How do you cover an exposed patch of leucines and aromatic rings while also satisfying the polar groups around its edge? That is the chemical problem at this site on the PucR C-terminal helix-turn-helix domain-containing protein from Eubacteriales, here approached with a 77-residue minibinder. All the structures and binding outcomes below come from computation, not measurement.

Target: MLKSIEGRSDLIAKEIQVLAAHDKEKGTQYCETLYHYLTCCRSLVKTCDALFTHRNTVLYRIRRMQDDFRIPLDDPAVHADLLLGVSLLLFEEKGPDFFLSAVNKTTS

Starting binder: MSEEYSPKARLFALLIAAANGNDENAPRLSEEEIDELLDAMGVDDETKEEVKKKIEALQKGEKSGEEVIVEVWKILN

This is the structural model for those sequences.
Amino acid sequence: MLKSIEGRSDLIAKEIQVLAAHDKEKGTQYCETLYHYLTCCRSLVKTCDALFTHRNTVLYRIRRMQDDFRIPLDDPAVHADLLLGVSLLLFEEKGPDFFLSAVNKTTS
Amino acid sequence: MSEEYSPKARLFALLIAAANGNDENAPRLSEEEIDELLDAMGVDDETKEEVKKKIEALQKGEKSGEEVIVEVWKILN
Repeated sequence: MLKSIEGRSDLIAKEIQVLAAHDKEKGTQYCETLYHYLTCCRSLVKTCDALFTHRNTVLYRIRRMQDDFRIPLDDPAVHADLLLGVSLLLFEEKGPDFFLSAVNKTTS
Repeated sequence: MSEEYSPKARLFALLIAAANGNDENAPRLSEEEIDELLDAMGVDDETKEEVKKKIEALQKGEKSGEEVIVEVWKILN
């Protein structure tokens, strides 16, 4: 239980911070792309739908995250840490409004 | 690395990931860990119980993730 938070790799947290800094400085959507990719079970179709973005753009972002930002998307042992890290950074940068917009499919 | 993140940010990351993750990547919501995070934020016992009730409603499927996230945000801010 406690290990789900404290079992994260410090290196992975650093890589997510670099990704978030890049988004903030350049106006890109890498953290949003990572979040949706992980929450959509790494389904390209669902990720594209969530981002309102073409398949080739999402594929390019995933490739860049792996190659240029060194995000270990191919290591399933760290997917939980990646999701926690990116959720934390998106929340810190955008607050709750991002998550309300992103999951606003459920009407009350 | 984890000490660089506030208890509030850690709590919300847990809630977001639990609400929107899947079987392979969603964290388990430990009552003990939630207590520790709320204590670290310095909230009183009444506030802790209110937040814990909202989190319990999420775990039981009685409320959506966005409902709980918004409600907990309002309580803590």

At the start, the binder's helix 1 lays F12, A13, L14, I16 and A17 against a target surface that includes L83, L84, L88, F91 and F99. Binder N20 hydrogen-bonds to target Y35, and in the following loop, binder N22 and N25 both hydrogen-bond to the backbone of target L38. The binder's N-terminal loop and helix 4 add further contacts. Each step mutates the best design so far and is compared with it.

The first step is S30L, and the predicted verdict is strongly detrimental. Binder S30 sits in the loop before helix 2 and has no lasting contact with the target, yet the leucine variant cannot be docked with confidence. The contacts don't explain this. Serine often caps the start of a helix, which leucine cannot do, so the cost may lie in the binder's own fold.

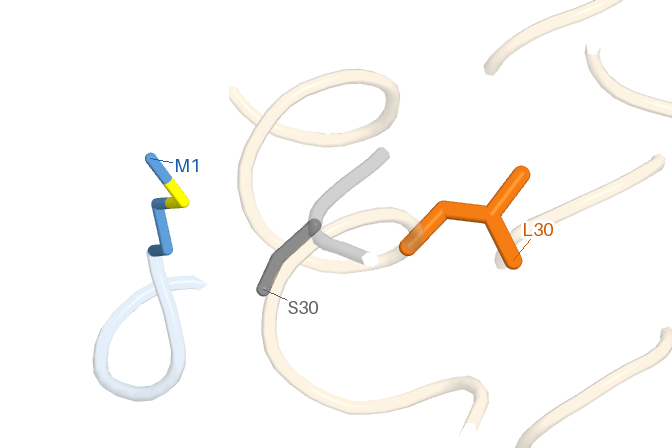
S30L near target M1, with the variant laid onto the earlier pose, the old side chain in gray, the new in orange and the target in blue. Throughout, dashed lines are the polar contacts of just the one model drawn; some don't hold up in repeat predictions, and the text doesn't count them.

Next come E4Y and F12V together. Computationally, this binder compares very unfavorably with the best design so far. E4, in the binder's N-terminal loop, only grazes target Q17, while F12 on helix 1 rests against target F91. The variant has no reliable pose. A short, branched valine might fail to reach F91, but the tyrosine could also be responsible.

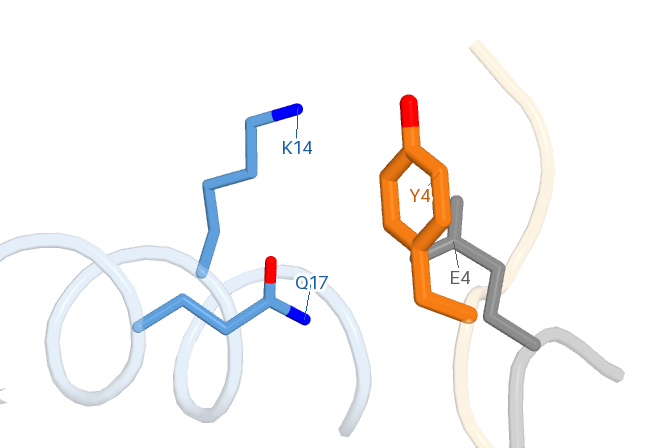
E4Y with target K14 and Q17.

It would seem that N22Q with E36H leaves predicted affinity lower. Binder N22 bonds to the backbone of target L38 and lies against target C41, whereas E36 on helix 2 has no stable contact. Glutamine keeps the amide but carries it one carbon farther out, which could spoil the hydrogen bond. With two mutations and no trustworthy pose, that remains a guess.

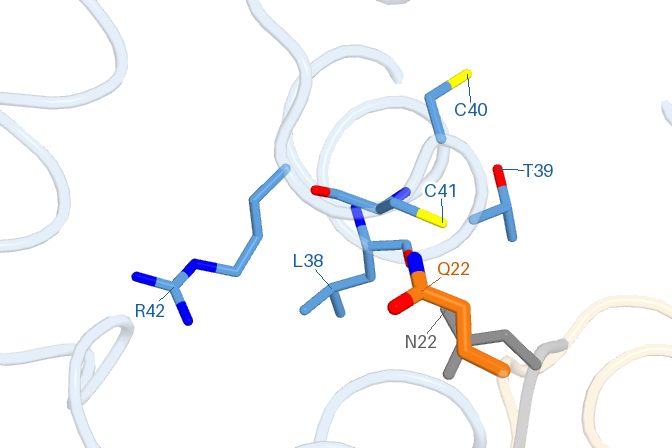
N22Q beside the target stretch from L38 to R42.

Should the binder carry E4S and E33R, its affinity is predicted to rise. Binder position 4 gives up its faint touch on target Q17. On helix 2, E33 lies against target L2, while its arginine replacement just brushes target L84, and the pose shifts. Two negative charges go and a positive one arrives, which may help, but no strong new contact at either position accounts for the gain. Both mutations carry forward.

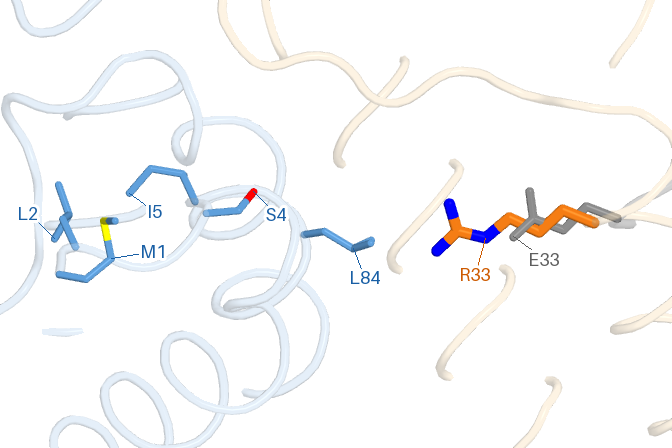
E33R with target residues including L2 and L84.

What S4W, I16Q and I69V produce together is much weaker predicted binding. Binder S4 has no persistent contact, but I16 on helix 1 nestles against target S87, F91 and F99, and I69 on helix 4 meets target L100. No dependable pose emerges. Putting a polar amide among aromatic rings is a plausible culprit, though the shorter valine and the bulky tryptophan may contribute.

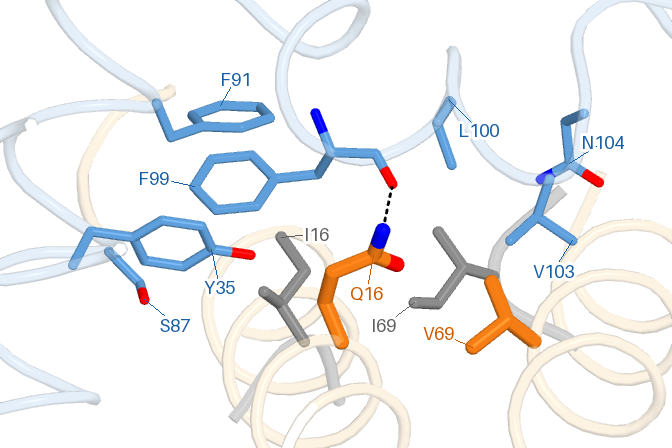
I16Q and I69V with target residues including S87, F91, F99 and L100.

For V70A alone, the computed verdict is beneficial. V70 on the binder's helix 4 touches target L100 and V103, and the alanine holds neither contact steadily at this stage. Lost packing doesn't explain an improvement. Alanine favors helices more than valine does, and its smaller size may let neighboring residues settle, but both ideas are inferences. V70A stays.

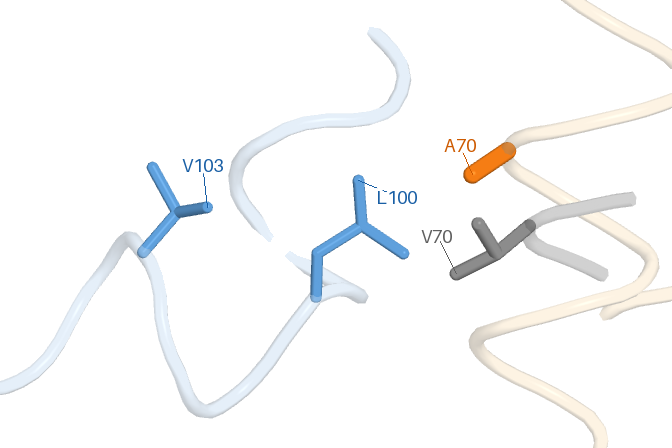
V70A with target L100 and V103.

In the calculations, a binder with S6N, L14I and A17L binds far less favorably than the best design so far. Binder S6, in the N-terminal loop, loses its slight contact with target E92. On helix 1, position 14 lets go of target L84, while L17 still meets target L83 and L84, but in a different pose. Leucine may be too large for the space alanine occupies, although this step cannot separate the three effects.

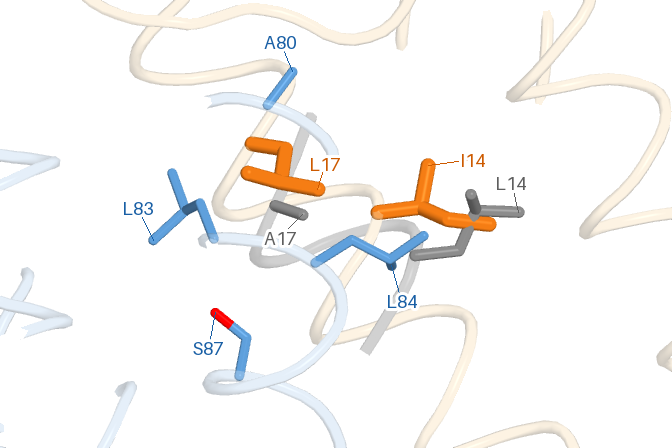
A17L and L14I with target A80, L83, L84 and S87.

F12M appears to leave predicted affinity higher. The binder's methionine rests on target F91 just as the phenylalanine does, and elsewhere binder A9 loses contact with target E92. The contacts offer no clear reason for the gain. Perhaps a long, flexible hydrophobic side chain fits against that ring more comfortably than a second rigid ring. F12M joins the best design so far.

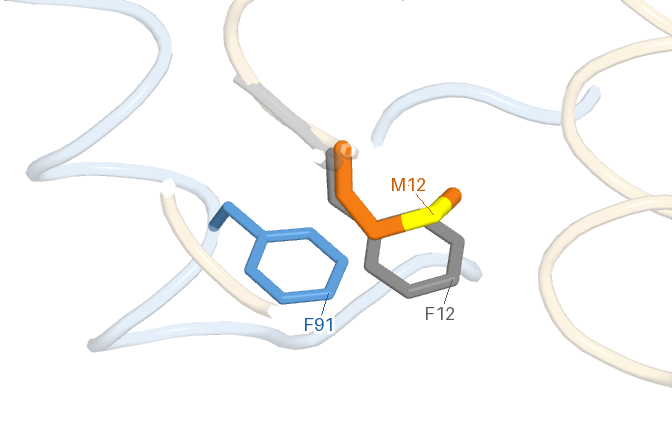
F12M with target F91.

Give the binder N25W, and its affinity is expected to fall sharply. N25 bonds to the backbone of target L38 and sits against target H79 and L83. Tryptophan instead lies on target A80, L83 and L84, and the pose shifts. Binder N22 also loses its bond to L38, and binder E24 loses its salt bridge with target R42. New contacts appear, including a salt bridge from binder R28 to target D81, but apparently they cannot replace the loop's polar network.

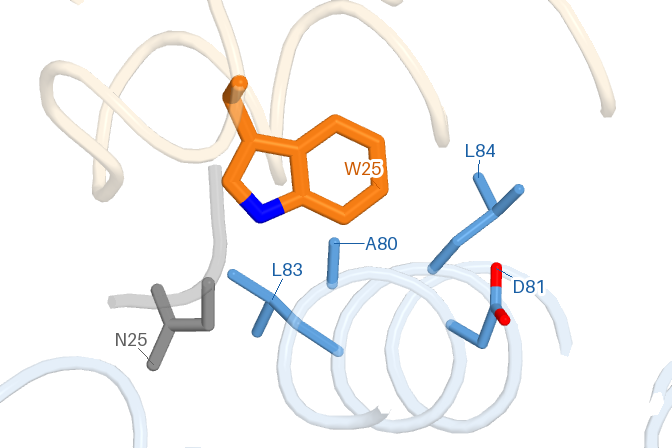
N25W with target A80, D81, L83 and L84, the old binder laid onto the new pose.

I16W yields much weaker binding in the model. At this point binder I16 contacts target Y35 and F99. Tryptophan keeps both, reaches target A102 and even hydrogen-bonds to Y35. However, the pose moves, binder N20 loses its own bond to Y35, binder N22 loses its bond to target L38, and binder I69 leaves target L100. The large ring seems to fit only by displacing the rest of the interface, despite some new packing elsewhere.

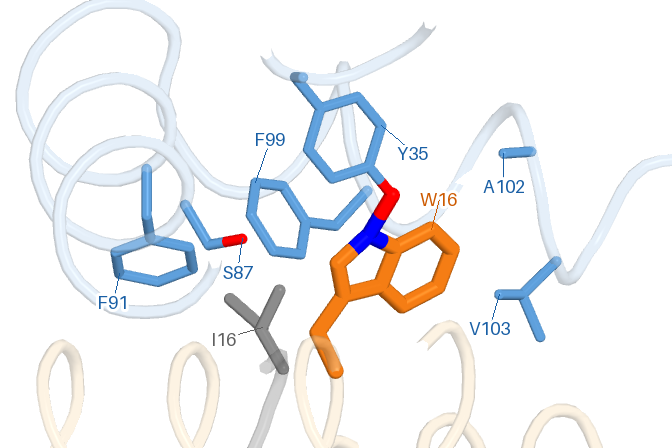
I16W with target residues including Y35, F99 and A102.

With A26K, the predicted verdict is inconsequential. A26, in the binder's loop after helix 1, only skims target A80, and lysine makes no lasting contact. It probably points into solvent, where a charge is easy to accommodate. The best design so far keeps its alanine.

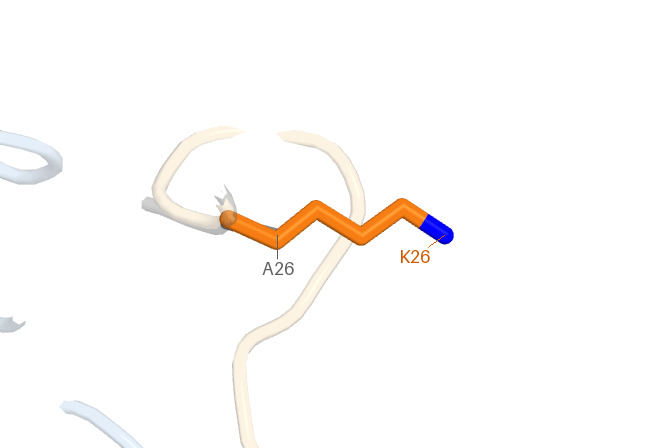
A26K, with no target residue close enough to be drawn.

Computationally, the binder carrying A13V, I16W and N25Y fares far worse than the best design so far. Binder A13 lies against target S87 and L88, I16 against target Y35 and F99, and N25 supplies a bond to the target's L38 backbone. All three side chains grow, and no convincing pose is found. I16W is already costly alone, so this says little about valine at 13 or tyrosine at 25.

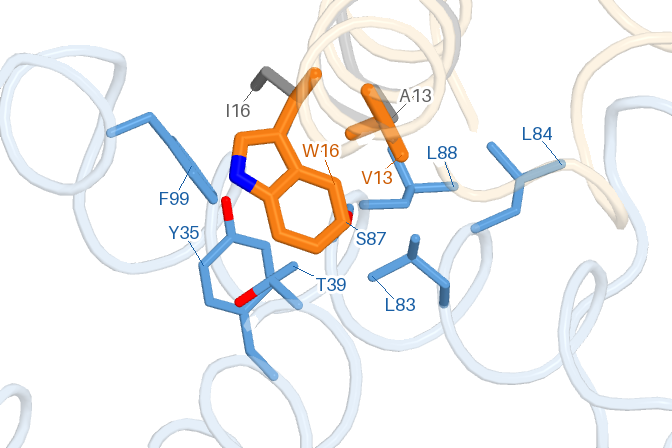
I16W and A13V laid onto the earlier pose, with target residues including Y35, S87, L88 and F99.

It would seem that R10Q leaves predicted affinity where it was. R10 on the binder's helix 1 makes glancing contact with target D10 and L88, and glutamine keeps only the touch on L88. Elsewhere, binder Y5 gains a hydrogen bond to target Q17 and binder I16 meets target S87, with no net benefit. The arginine's charge appears to matter little, and the mutation is not kept.

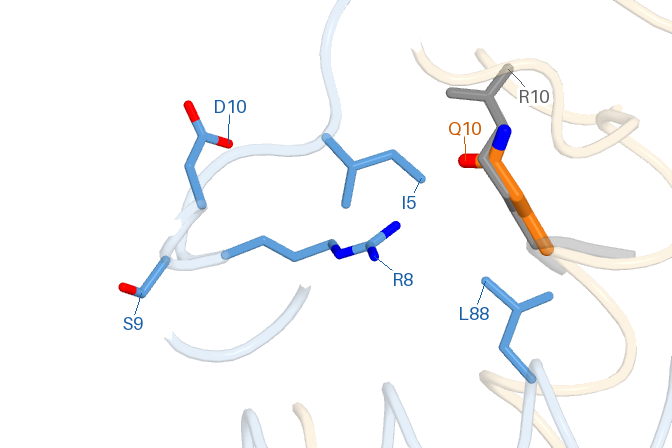
R10Q with target residues including D10 and L88.

Should A17F and E24T go in together, predicted affinity drops steeply. Binder A17 fits against target L83 and L84, and E24 in the loop pairs with target R42. The variant cannot be placed confidently. Phenylalanine could crowd the leucines, and threonine cannot form a salt bridge, so either might be responsible. This is the second heavy loss involving a larger residue at 17, though neither isolates it.

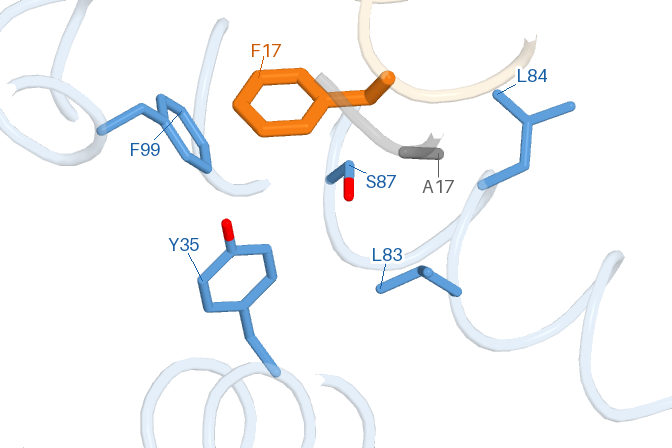
A17F laid onto the earlier pose, with target residues including L83 and L84.

What D35Q produces is essentially unaltered predicted binding. This position on the binder's helix 2 has no sustained contact with the target as either aspartate or glutamine. Removing a negative charge is evidently not enough to help here, and D35 remains.

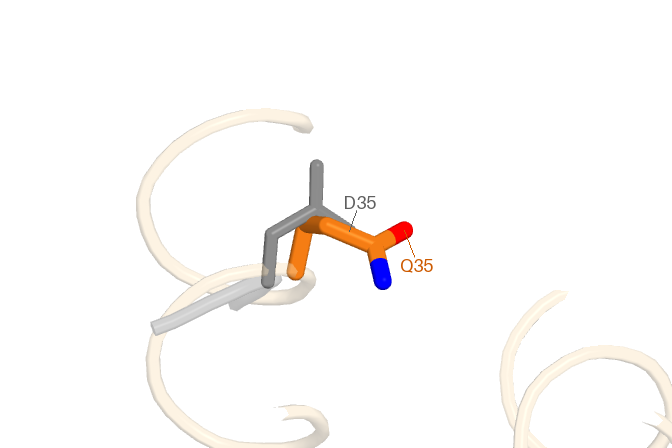
D35Q, with no target residue near enough to be shown.

For N22I, the modelled verdict is severely detrimental. Isoleucine has no amide to bond with the backbone of target L38, and it leaves target C41 for A80 and L83 as the pose shifts. Binder N25 loses its L38 bond too, and binder E24 parts from target R42. As with N25W, binder R28 picks up target D81 without rescuing the result. The two asparagines seem to work as a unit, since replacing either one with a hydrophobic residue undoes both bonds.

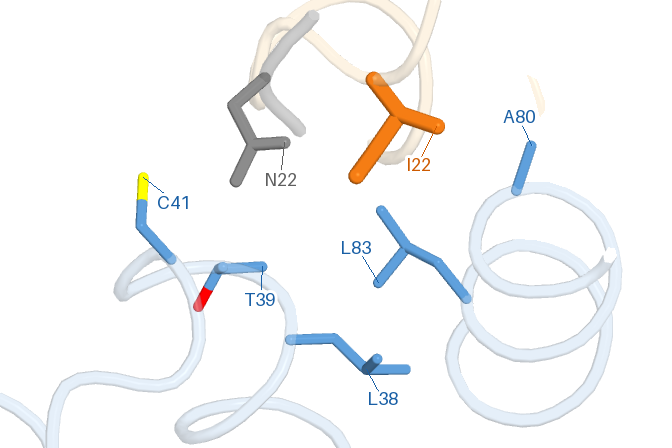
N22I with target L38, T39, C41, A80 and L83.

Computationally, the binder carrying M1S, S2Y and Y5F compares favorably with the best design so far. All three are in the binder's N-terminal loop. Positions 1 and 2 begin without stable contacts, but S1 now brushes target D10 and Q17, and Y2 lies on target L84 and L88. F5 keeps the tyrosine's contacts with target L88, L89 and E92 while losing target I12, and binder I16 gains target S87. Covering the leucines with Y2 is an attractive explanation, but the credit belongs to the set, and all three are kept.

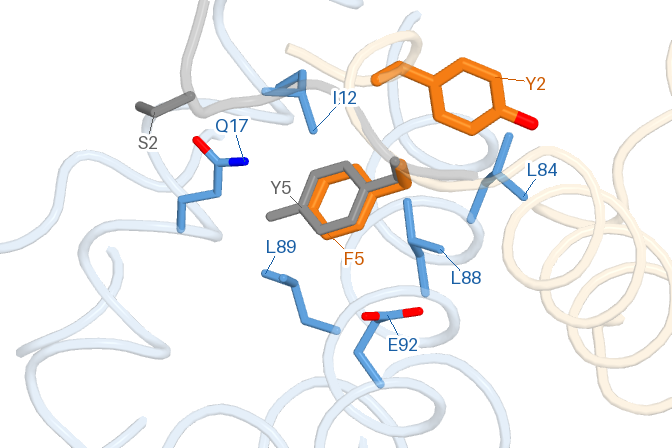
Y5F and S2Y with target I12, Q17, L84, L88, L89 and E92.

That gives the best design overall, which carries M1S, S2Y, E4S, Y5F, F12M, E33R and V70A. It is predicted to bind far better than the starting binder, and its modelled interface is a confident one.

Final binder: SYESFSPKARLMALLIAAANGNDENAPRLSEERIDELLDAMGVDDETKEEVKKKIEALQKGEKSGEEVIAEVWKILN

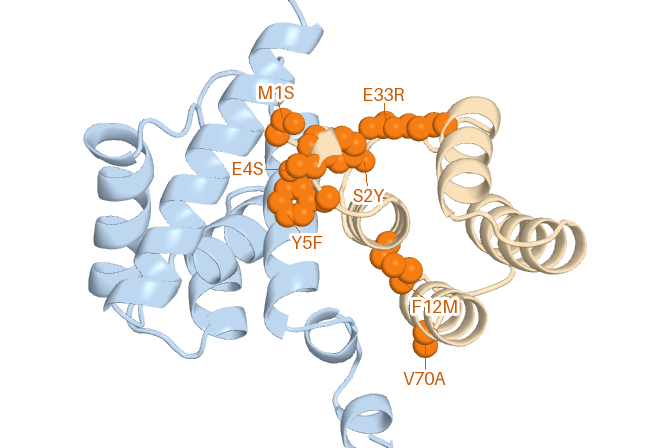
The whole final complex, with the target in pale blue, the binder in pale orange and side chains that differ from the start as orange spheres.

So what does this target want? The predictions favor a close-fitting hydrophobic face on the binder's helix 1, with methionine at 12 against target F91, leucine at 14 against target L84, and isoleucine at 16 against target S87, F91 and F99. Alanines at binder 13 and 17 look safest, although larger residues were tried there only in combination. Aromatic rings at binder 2 and 5 suit target L84, L88 and L89. On helix 4, the favored design uses I69 and a small A70 against target L100, and W73 against target F91 and P96.

At the polar edge, the predictions favor keeping binder N20 for target Y35, binder N22 and N25 for the target's L38 backbone, and binder E24 for target R42. They argue against hydrophobic replacements at binder 22 or 25, tryptophan at 16, and leucine at 30, even though that position lies off the interface. The changes tried at binder 10, 26 and 35 make little difference. Above all, avoid adding a contact at the price of shifting the binder off its existing hydrogen bonds.